An arginine on a target helix is the most distinctive feature of this site. It carries a positive charge, an aspartate lies close by on the same stretch of helix, and greasy residues and lysines make up much of the rest. A binder here has to answer charge and hydrophobic surface at once. The target is a DUF302 domain-containing protein from Brachymonas, and the binder is a nanobody of 120 residues. The structures and binding effects described here are all inferred by computation; none is measured. Whether any of these designs binds in reality is unknown.

Target sequence: MPLPSYALTVELQRPLSAALADVRQALEAEGLQILHVVELQEGLMPQAPAQQLLALWAPPLADAMQAEPQLGALLPLGAYVVAVAPNHTHVALQDPMLLAAQTRNREVHKACKTLYVSLRRVVDRLMLGPPITF

Starting nanobody: QVQLQESGGGLVQPGGSLRLSCAASGSILSSYRVGWYRQDPGKGRELVALISSEGNTRYAGSVKGRFTISRDNAKNTVYLEMSSLKPEDTAVYYCNALRISSSLDLEDFWGQGTQVTVSS

Structure prediction before any mutation:
């Protein structure tokens, strides 16, 4: 049983810049977009590690917002990518099922379930890494 | 409701082989994405092999060429054949079945795990 969490997480044995490239590629392969990248400057987080905050979007979220406009206050979905060590990057993707827990709206639940499966596939891609070819 | 039962773990010597089974009841595994994961004490869970609902397979680099995932639809079972086992393959192995059903229910099922120990 995976641990309960507000985030789906993965550890990548590579530096932040390479990890970000891998994350972007995996997200795009599963139909998600990075709408915006926020870099936390030193003044906002003293002694901050190398990191980026990502705003994520996917088509099911449009259906959810149309069905429940106030859901927009909880969007876009967040992701956090941070260097833990020079060749170790932590990735956290917001779990959309926590959004589903905030409402009884069936269209929101449907969208969140679809998105959850997409994000699980993103995590699978990141965990398996590139194939070894000769 | 799908129930997953792993079996086939055990103690083997380096270079040995094991075949893990993930048998399902309650629904047909052929429509699920099924993954084999392993977990060392104190570490995160690692996906080692994946078979998609379409039958495509993928492997972690650390096991490619040594492990094979397969599906037997008649027995409603997914296998992980492990050969050339190394001490670093020692872990609890879990199977996971994931799908959105035709009624749009999220189905995310895990087995109880089976221990694999590779030591001389």
């Amino acid at each position: 049983m995976p641990l309960p969490s507000y985030a789906l997480t993965v550890e990548l044995q590579r530096p932040l810049s390479a990890a970000l490239a891998d994350v972007r590629q995996a997200l795009e392969a599963e139909g998600l977009q990075i709408l915006h990248v926020v870099e936390l400057q030193e003044g906002l987080m003293p002694q901050a590690p190398a990191q980026q905050l990502l705003a994520l979007w996917a088509p099911p979220l449009a259906d959810a917002m149309q069905a429940e406009p106030q859901l927009g206050a909880l969007l876009p979905l967040g992701a956090y990518v941070v260097a833990v060590a020079p060749n170790h990057t932590h990735v956290a993707l917001q779990d959309p099922m926590l959004l589903a827990a905030q409402t009884r709206n069936r269209e929101v639940h449907k969208a969140c379930k679809t998105l959850y499966v997409s994000l699980r596939r993103v995590v699978d891609r990141l965990m398996l890494g590139p194939p070894i070819t000769f | 409701q799908v129930q997953l039962q792993e079996s086939g773990g055990g103690l083997v010597q380096p270079g040995g082989s094991l075949r893990l089974s993930c048998a399902a009841s309650g629904s047909i595994l052929s429509s699920y994405r099924v993954g084999w994961y392993r977990q060392d004490p104190g570490k995160g869970r690692e996906l080692v092999a994946l078979i998609s609902s379409e039958g495509n397979t993928r492997y972690a680099g650390s096991v490619k060429g040594r492990f094979t995932i397969s599906r037997d639809n008649a027995k409603n079972t997914v296998y992980l054949e492990m050969s050339s086992l190394k001490p670093e393959d020692t872990a609890v192995y879990y199977c996971n079945a994931l799908r959105i059903s035709s009624s749009l229910d999220l189905e995310d099922f895990w087995g109880q795990g089976t221990q694999v120990t590779v030591s001389s």

Residues are numbered sequentially along each chain, so nanobody positions don't follow a standard antibody scheme. The arginine is the target's Arg120, and its acidic neighbor is Asp124. The site also includes the target's Met97, Lys110, Lys113, Thr114, Tyr116 and Val117 on helices, then Met127 and Leu128, and a loop running from Gly129 to Ile132.

In the starting model, the third binding loop (CDR3) of the nanobody does much of the work. Its Asp108 forms a salt bridge with Arg120 and a hydrogen bond with Tyr116, while Asn96 also hydrogen-bonds to Arg120. Leu98 rests against Arg120, Ile100 against Lys113 and Val117, Leu104 against Lys110, and Leu106 against Met97, Lys113 and Tyr116. From CDR1, Arg33 pairs with Asp124, though it also sits near the like-charged Arg120. Leu47 in the framework and Leu50 and Arg58 in CDR2 cover the greasy patch around Leu128. Each variant below changes the best design so far, which at the outset is this starting nanobody.

The first variant carries Arg33→Asn, in CDR1. The arginine it replaces makes a salt bridge with the target's Asp124 while tolerating the positive charge of Arg120 nearby. Taken on its own, Arg33→Asn appears to disfavor binding in the prediction, and the starting nanobody stays the best design so far. The model finds no placement for this variant that can be trusted, so there are no new contacts to read. A likely reason is that asparagine is shorter and uncharged, and can't replace the salt bridge.

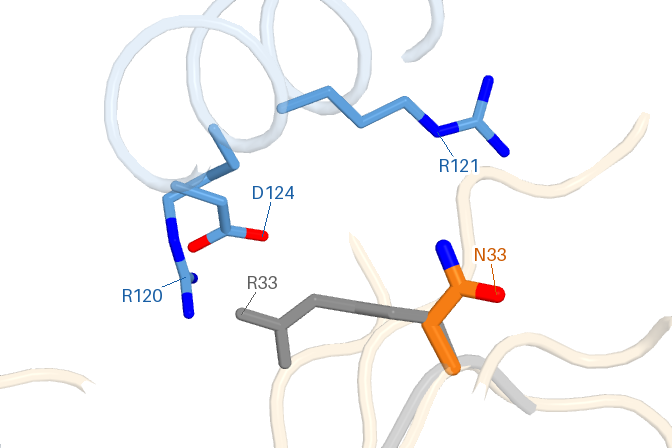
Close-up of Arg33→Asn laid onto the earlier design's pose, with the old side chain in gray, the new one in orange, and the target's Arg120, Arg121 and Asp124 in blue. Throughout, dashed lines are the polar contacts of just the one model drawn; a bond that most other predictions lack is treated as absent in the text.

Next comes Leu98→Gln, in CDR3. The leucine lies against the target's Arg120, offering a nonpolar surface to the arginine's long side chain. If I had to sum up Leu98→Gln in a word, it'd be worse, and by a large predicted margin; it is not kept. Again the modelled complex is too uncertain to assign contacts to the glutamine. The probable cost is the loss of a nonpolar side chain in favor of a polar one.

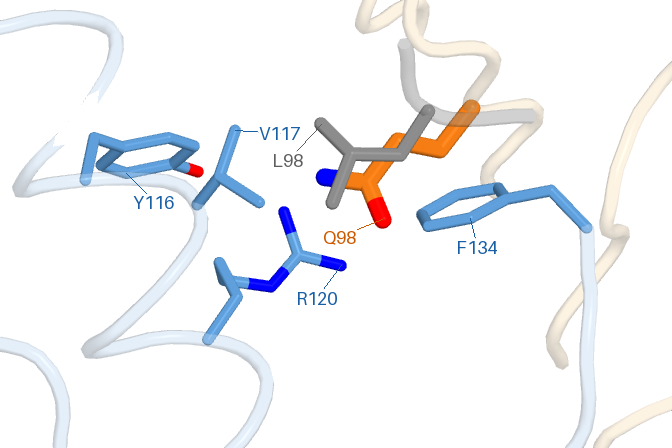
Close-up of Leu98→Gln with the target's Tyr116, Val117, Arg120 and Phe134.

The third variant tests Leu106→Tyr, also in CDR3. Leu106 nestles among the target's Met97, Lys113 and Tyr116. The predicted binding call for this mutation is about unchanged relative to the best design so far, which therefore stays as it is. The tyrosine keeps Lys113 and Tyr116, loses Met97 and picks up Val117, as the whole nanobody shifts. Elsewhere, the binder's Glu46 now meets Met127, and Arg58 reaches Ile132 and hydrogen-bonds through its side chain to the backbone of Pro130. Tyrosine is bulky and aromatic, with only one polar group, so it may preserve enough of the nonpolar contact to break even.

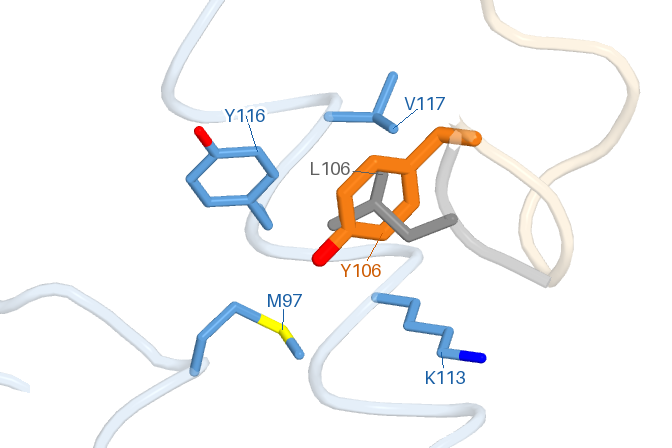
Close-up of Leu106→Tyr with the target's Met97, Lys113, Tyr116 and Val117.

The fourth variant makes Asp108→Tyr, near the end of CDR3. This aspartate has two partners on the target: a salt bridge with Arg120 and a hydrogen bond with Tyr116. Taken on its own, Asp108→Tyr appears to disfavor binding strongly in the prediction, and it is dropped. No reliable arrangement of the two proteins emerges, so the tyrosine's own contacts can't be described. The simplest inference is that Arg120 loses the negative charge that was balancing it.

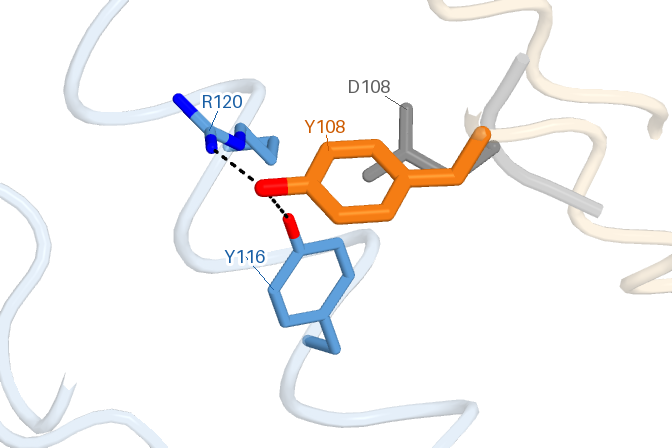
Close-up of Asp108→Tyr with the target's Tyr116 and Arg120.

The fifth variant swaps one aromatic residue for a larger one: Tyr59→Trp, in CDR2. The tyrosine sits at the edge of the interface, with only a glancing contact to the target's Leu128. If I had to sum up Tyr59→Trp in a word, it'd be better, as a prediction, and the mutation is carried forward. The tryptophan still only grazes Leu128, but now grazes Ile132 too. Its larger nonpolar surface may suit this greasy edge, although contacts this light explain the gain only weakly.

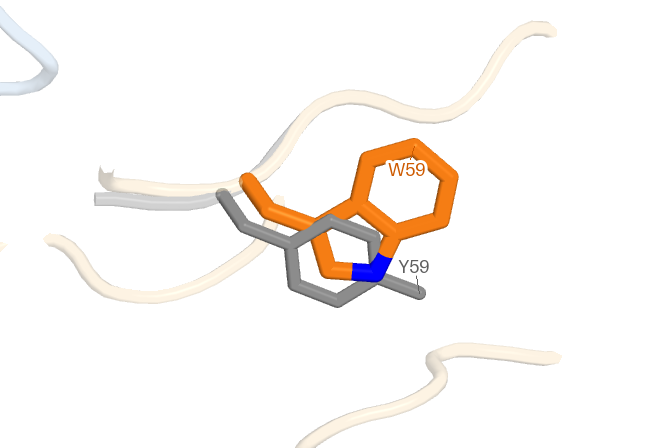
Close-up of Tyr59→Trp, where no target residue is close enough to be drawn.

With Trp59 in place, the sixth variant returns to CDR1 with Arg33→Gln. The arginine still has its salt bridge to Asp124 and its like-charged neighbor, Arg120. The predicted binding call is much weakened relative to the best design so far, so Arg33 remains. The computed pose is not dependable enough to show what the glutamine does. Glutamine is longer than asparagine but equally uncharged, which suggests that the missing positive charge, more than reach, is the problem.

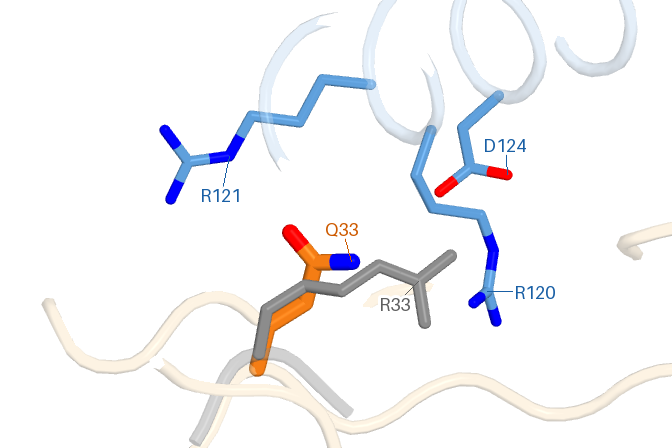
Close-up of Arg33→Gln with the target's Arg120, Arg121 and Asp124.

The seventh variant has Leu98→Arg, placing a positive charge where the leucine rests against Arg120. Taken on its own, Leu98→Arg appears to disfavor binding by a large predicted margin, and the leucine stays. Once more the model commits to no credible pose. Two arginines facing each other would be expected to repel, and the nonpolar contact is given up as well, a loss this variant shares with the earlier glutamine.

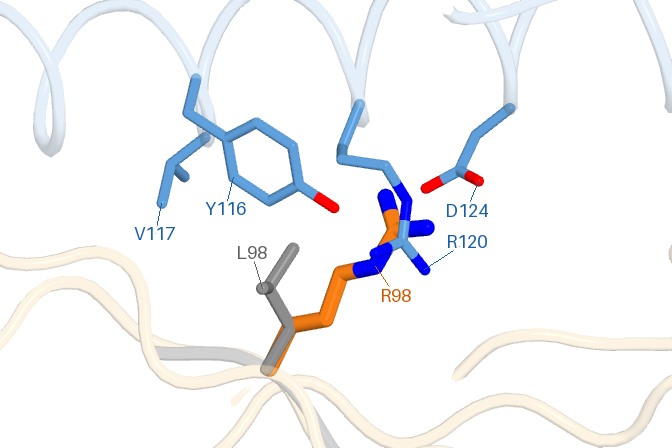
Close-up of Leu98→Arg laid onto the earlier design's pose, with the target's Tyr116, Val117, Arg120 and Asp124.

The eighth variant carries Leu104→Phe, in CDR3. The leucine side chain lies against the target's Lys110, while the residue's backbone hydrogen-bonds to Lys113. If I had to sum up Leu104→Phe in a word, it'd be better, again as a prediction, and it joins Trp59 in the best design so far. The contacts are the same by name: Lys110 beside the side chain, Lys113 held by the backbone. Phenylalanine is larger and aromatic, so it may simply make more of its meeting with the lysine.

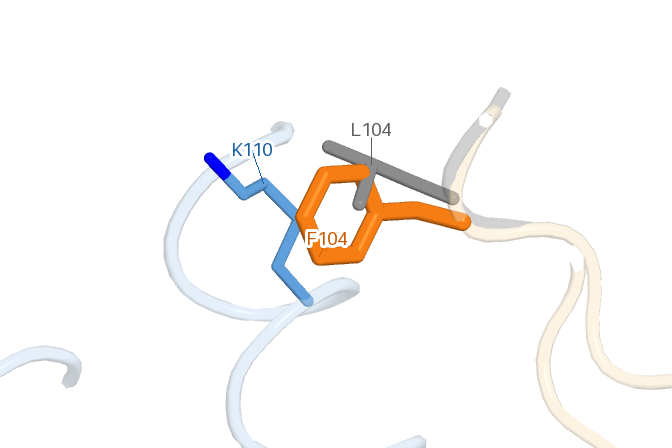
Close-up of Leu104→Phe with the target's Lys110.

The ninth variant tries Leu106→Tyr again, now alongside Trp59 and Phe104. As before, the leucine touches Met97, Lys113 and Tyr116. This time the predicted binding call is weakened relative to the best design so far, and the leucine is kept. The tyrosine itself finds the same partners as in the earlier attempt, Lys113, Tyr116 and Val117, and the nanobody shifts again. What differs is the surroundings. Phe104 loses its backbone hydrogen bond to Lys113, Ile100 loses its contact with Lys113, and Arg58 lets go of the backbone of Gly129. In exchange, the backbone of Arg45 hydrogen-bonds to the target's Thr9, Glu46 meets Glu11, and Tyr94 meets Met1. The bulkier side chain probably disturbs neighbors that now have more to lose.

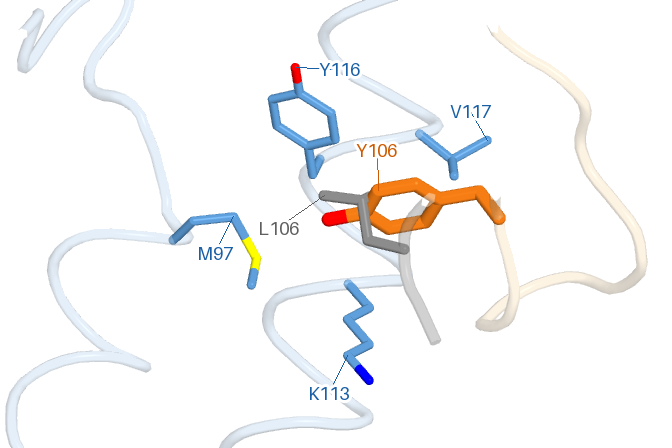
Close-up of this second Leu106→Tyr variant with the target's Met97, Lys113, Tyr116 and Val117.

The tenth variant makes one of the smallest changes possible, Ile100→Leu in CDR3. In the best design so far, the isoleucine touches the target's Lys113, Thr114 and Val117. Taken on its own, Ile100→Leu appears to favor binding in the prediction, and it is carried forward. The leucine keeps Lys113 and Thr114 but no longer reaches Val117, so the contacts don't explain the gain. The two side chains match in size and polarity and differ only in where they branch; a subtle difference in fit is as much as can be suggested.

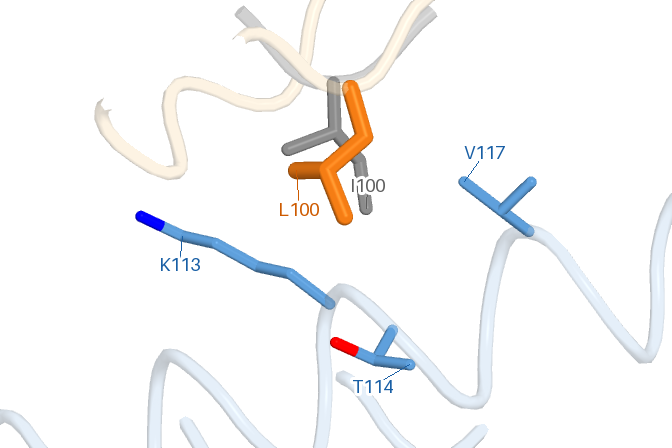
Close-up of Ile100→Leu with the target's Lys113, Thr114 and Val117.

The eleventh variant has Ile28→Thr, in CDR1. The isoleucine makes no lasting contact with the target. If I had to sum up Ile28→Thr in a word, it'd be neutral, or close to it, in the prediction, and the design is left as it was. The threonine makes no lasting contact either, which fits a residue outside the interface.

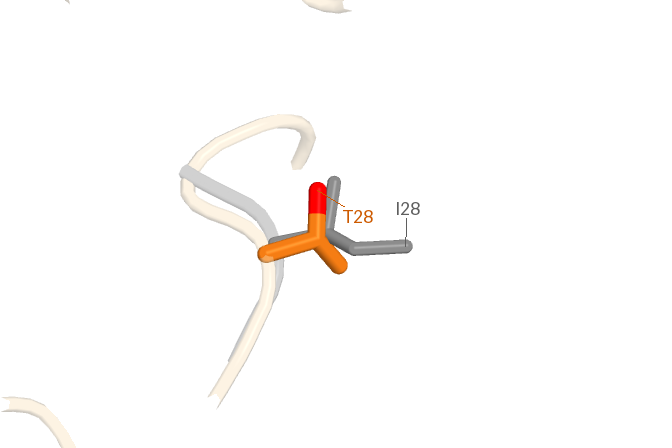
Close-up of Ile28→Thr, where no target residue is close enough to be drawn.

The twelfth variant carries Ser103→Asp, adding a negative charge to CDR3 beside Phe104. The serine has no steady partner on the target. The predicted binding call is roughly unchanged relative to the best design so far, and the mutation is not adopted. The aspartate finds no steady partner, despite the lysines on this face of the target. The only recorded difference is at a distance, where the framework's Lys64 loses its contact with Ile132, apparently at little cost.

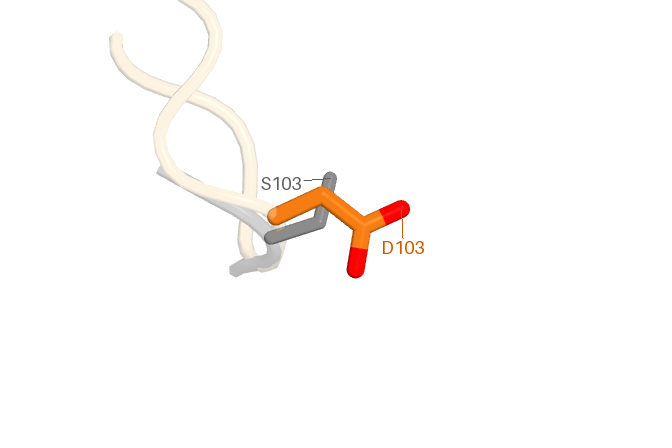
Close-up of Ser103→Asp, where no target residue is close enough to be drawn.

The thirteenth variant puts a positive charge at a familiar position: Leu106→Arg. The leucine is still in its pocket of contacts with Met97, Lys113 and Tyr116. Taken on its own, Leu106→Arg appears to disfavor binding, with a large predicted loss, and is set aside. The model can't place the complex with any assurance. A charged side chain is a poor replacement for a nonpolar one here, and the target's Lys113 is likely to make a positive charge especially unwelcome.

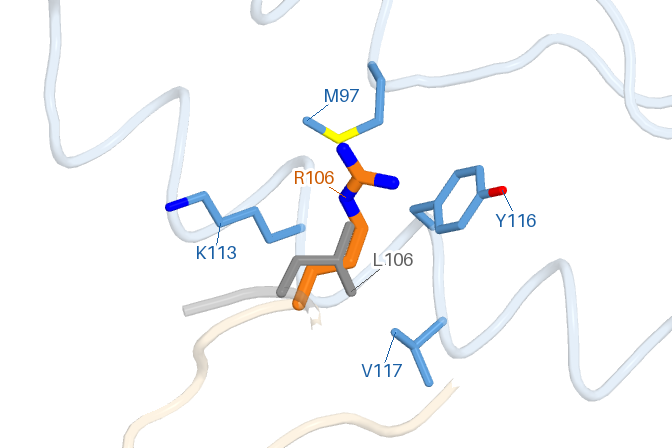
Close-up of Leu106→Arg with the target's Met97, Lys113, Tyr116 and Val117.

The fourteenth variant reverses that charge with Leu106→Glu, replacing the same leucine and the same three contacts. On paper, glutamate could pair with Lys113. If I had to sum up Leu106→Glu in a word, it'd be worse, and far worse by prediction, so Leu106 stays. The glutamate makes only slight contact with Lys113, and the pose moves. Leu100 leaves Lys113 and Thr114 for Arg121, Lys64 loses Ile132, and the binder's Tyr37 gains a hydrogen bond to Arg120. Since either charge fails, the likelier need is a nonpolar side chain.

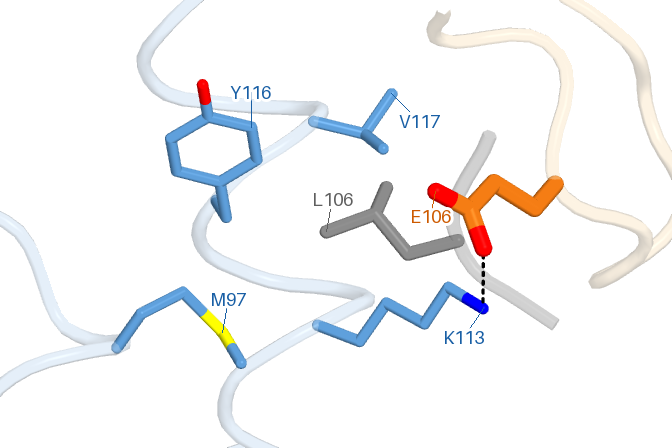
Close-up of Leu106→Glu with the target's Met97, Lys113, Tyr116 and Val117.

The fifteenth variant repeats Arg33→Gln, now with Trp59, Phe104 and Leu100 all present. The arginine's salt bridge to Asp124 is again what's at stake. The predicted binding call is much weakened relative to the best design so far, and the arginine stays. Here the contacts can be read: the glutamine hydrogen-bonds to Asp124, and Tyr37 gains a hydrogen bond to Arg120. Neither seems to make up for the salt bridge, which supports the idea that charge matters at this position.

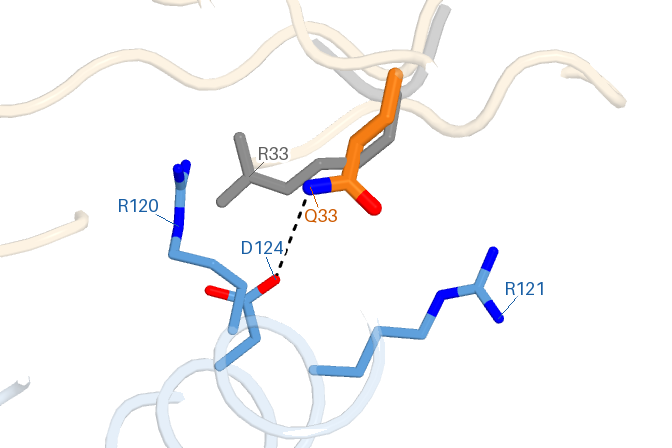
Close-up of this second Arg33→Gln variant with the target's Arg120, Arg121 and Asp124.

The sixteenth variant trims Leu100→Val. The leucine lies against the target's Lys113 and Thr114. Taken on its own, Leu100→Val appears to disfavor binding heavily in the prediction, and the leucine is retained. The valine only skims Lys113 and Val117, and Lys64 loses Ile132. Valine is smaller than either leucine or isoleucine, so it probably fills too little of the space.

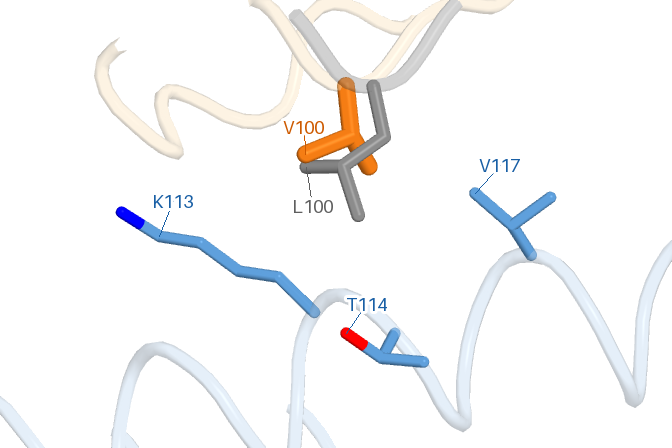
Close-up of Leu100→Val with the target's Lys113, Thr114 and Val117.

The seventeenth variant gives CDR1 an aromatic residue, Arg33→Tyr, in place of the arginine paired with Asp124. If I had to sum up Arg33→Tyr in a word, it'd be worse, far worse in the prediction, and it is not carried forward. The tyrosine turns up against Arg121 instead, while Tyr37 hydrogen-bonds to Arg120. Arg58 loses the backbone of Gly129, and Lys64 loses Ile132. Like asparagine and glutamine, tyrosine has no positive charge to offer Asp124.

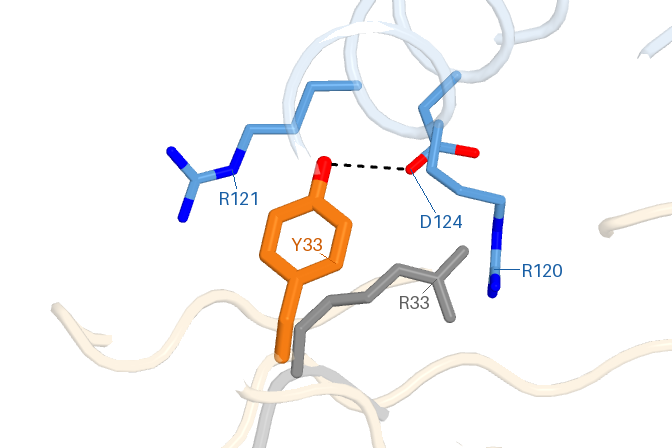
Close-up of Arg33→Tyr with the target's Arg120, Arg121 and Asp124.

The best design overall is therefore the starting nanobody with Tyr59→Trp + Leu104→Phe + Ile100→Leu. It is predicted to bind far better than the start, and its modelled interface is a confident one.

Final nanobody: QVQLQESGGGLVQPGGSLRLSCAASGSILSSYRVGWYRQDPGKGRELVALISSEGNTRWAGSVKGRFTISRDNAKNTVYLEMSSLKPEDTAVYYCNALRLSSSFDLEDFWGQGTQVTVSS

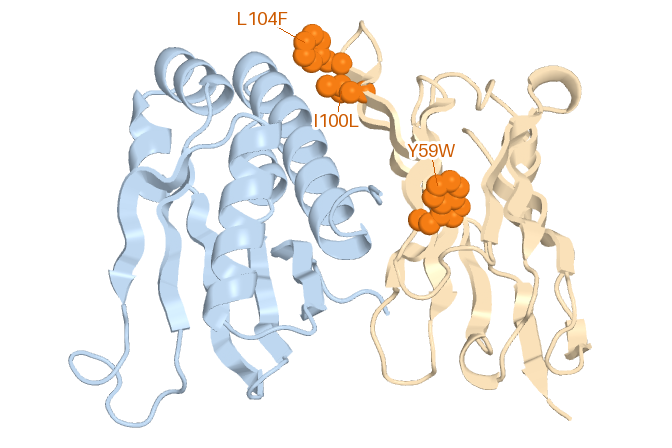
The whole final complex, with the target in pale blue, the binder in pale orange, and the side chains that differ from the start shown as orange spheres.

What this target seems to want, as far as the predictions go, is charge in two places and well-shaped nonpolar side chains between them. The binder's Asp108 answers Arg120 and Tyr116; the one replacement tried there, an uncharged tyrosine, is predicted to cost a great deal. Arg33 answers Asp124, and asparagine, glutamine and tyrosine all look worse. The predictions favor keeping a positive charge there despite the nearby Arg120, though lysine is untested.

Among the nonpolar positions, Leu98 is best left greasy against Arg120, since both a polar and a positively charged replacement fare badly. Position 106 favors leucine facing Met97, Lys113 and Tyr116. Tyrosine there goes from about even to worse once the surrounding design changes, and either charge is strongly disfavored. Position 100 favors leucine over isoleucine, with valine apparently too small. Position 104 favors a large aromatic side chain over Lys110, and position 59 favors tryptophan at the edge near Leu128 and Ile132, though the contacts explain that last preference only faintly.

Positions 28 and 103 make no steady contact and tolerate the single change tried at each, so they look like poor places to seek affinity but possible places to adjust other properties. Asn96, Leu47, Leu50, Arg58 and Lys64 also touch the target in the final model, but none has been varied, so their importance remains an assumption. The main things to avoid are uncharged residues in place of Arg33 or Asp108, polar or charged ones in place of Leu98 or Leu106, and a smaller side chain at position 100.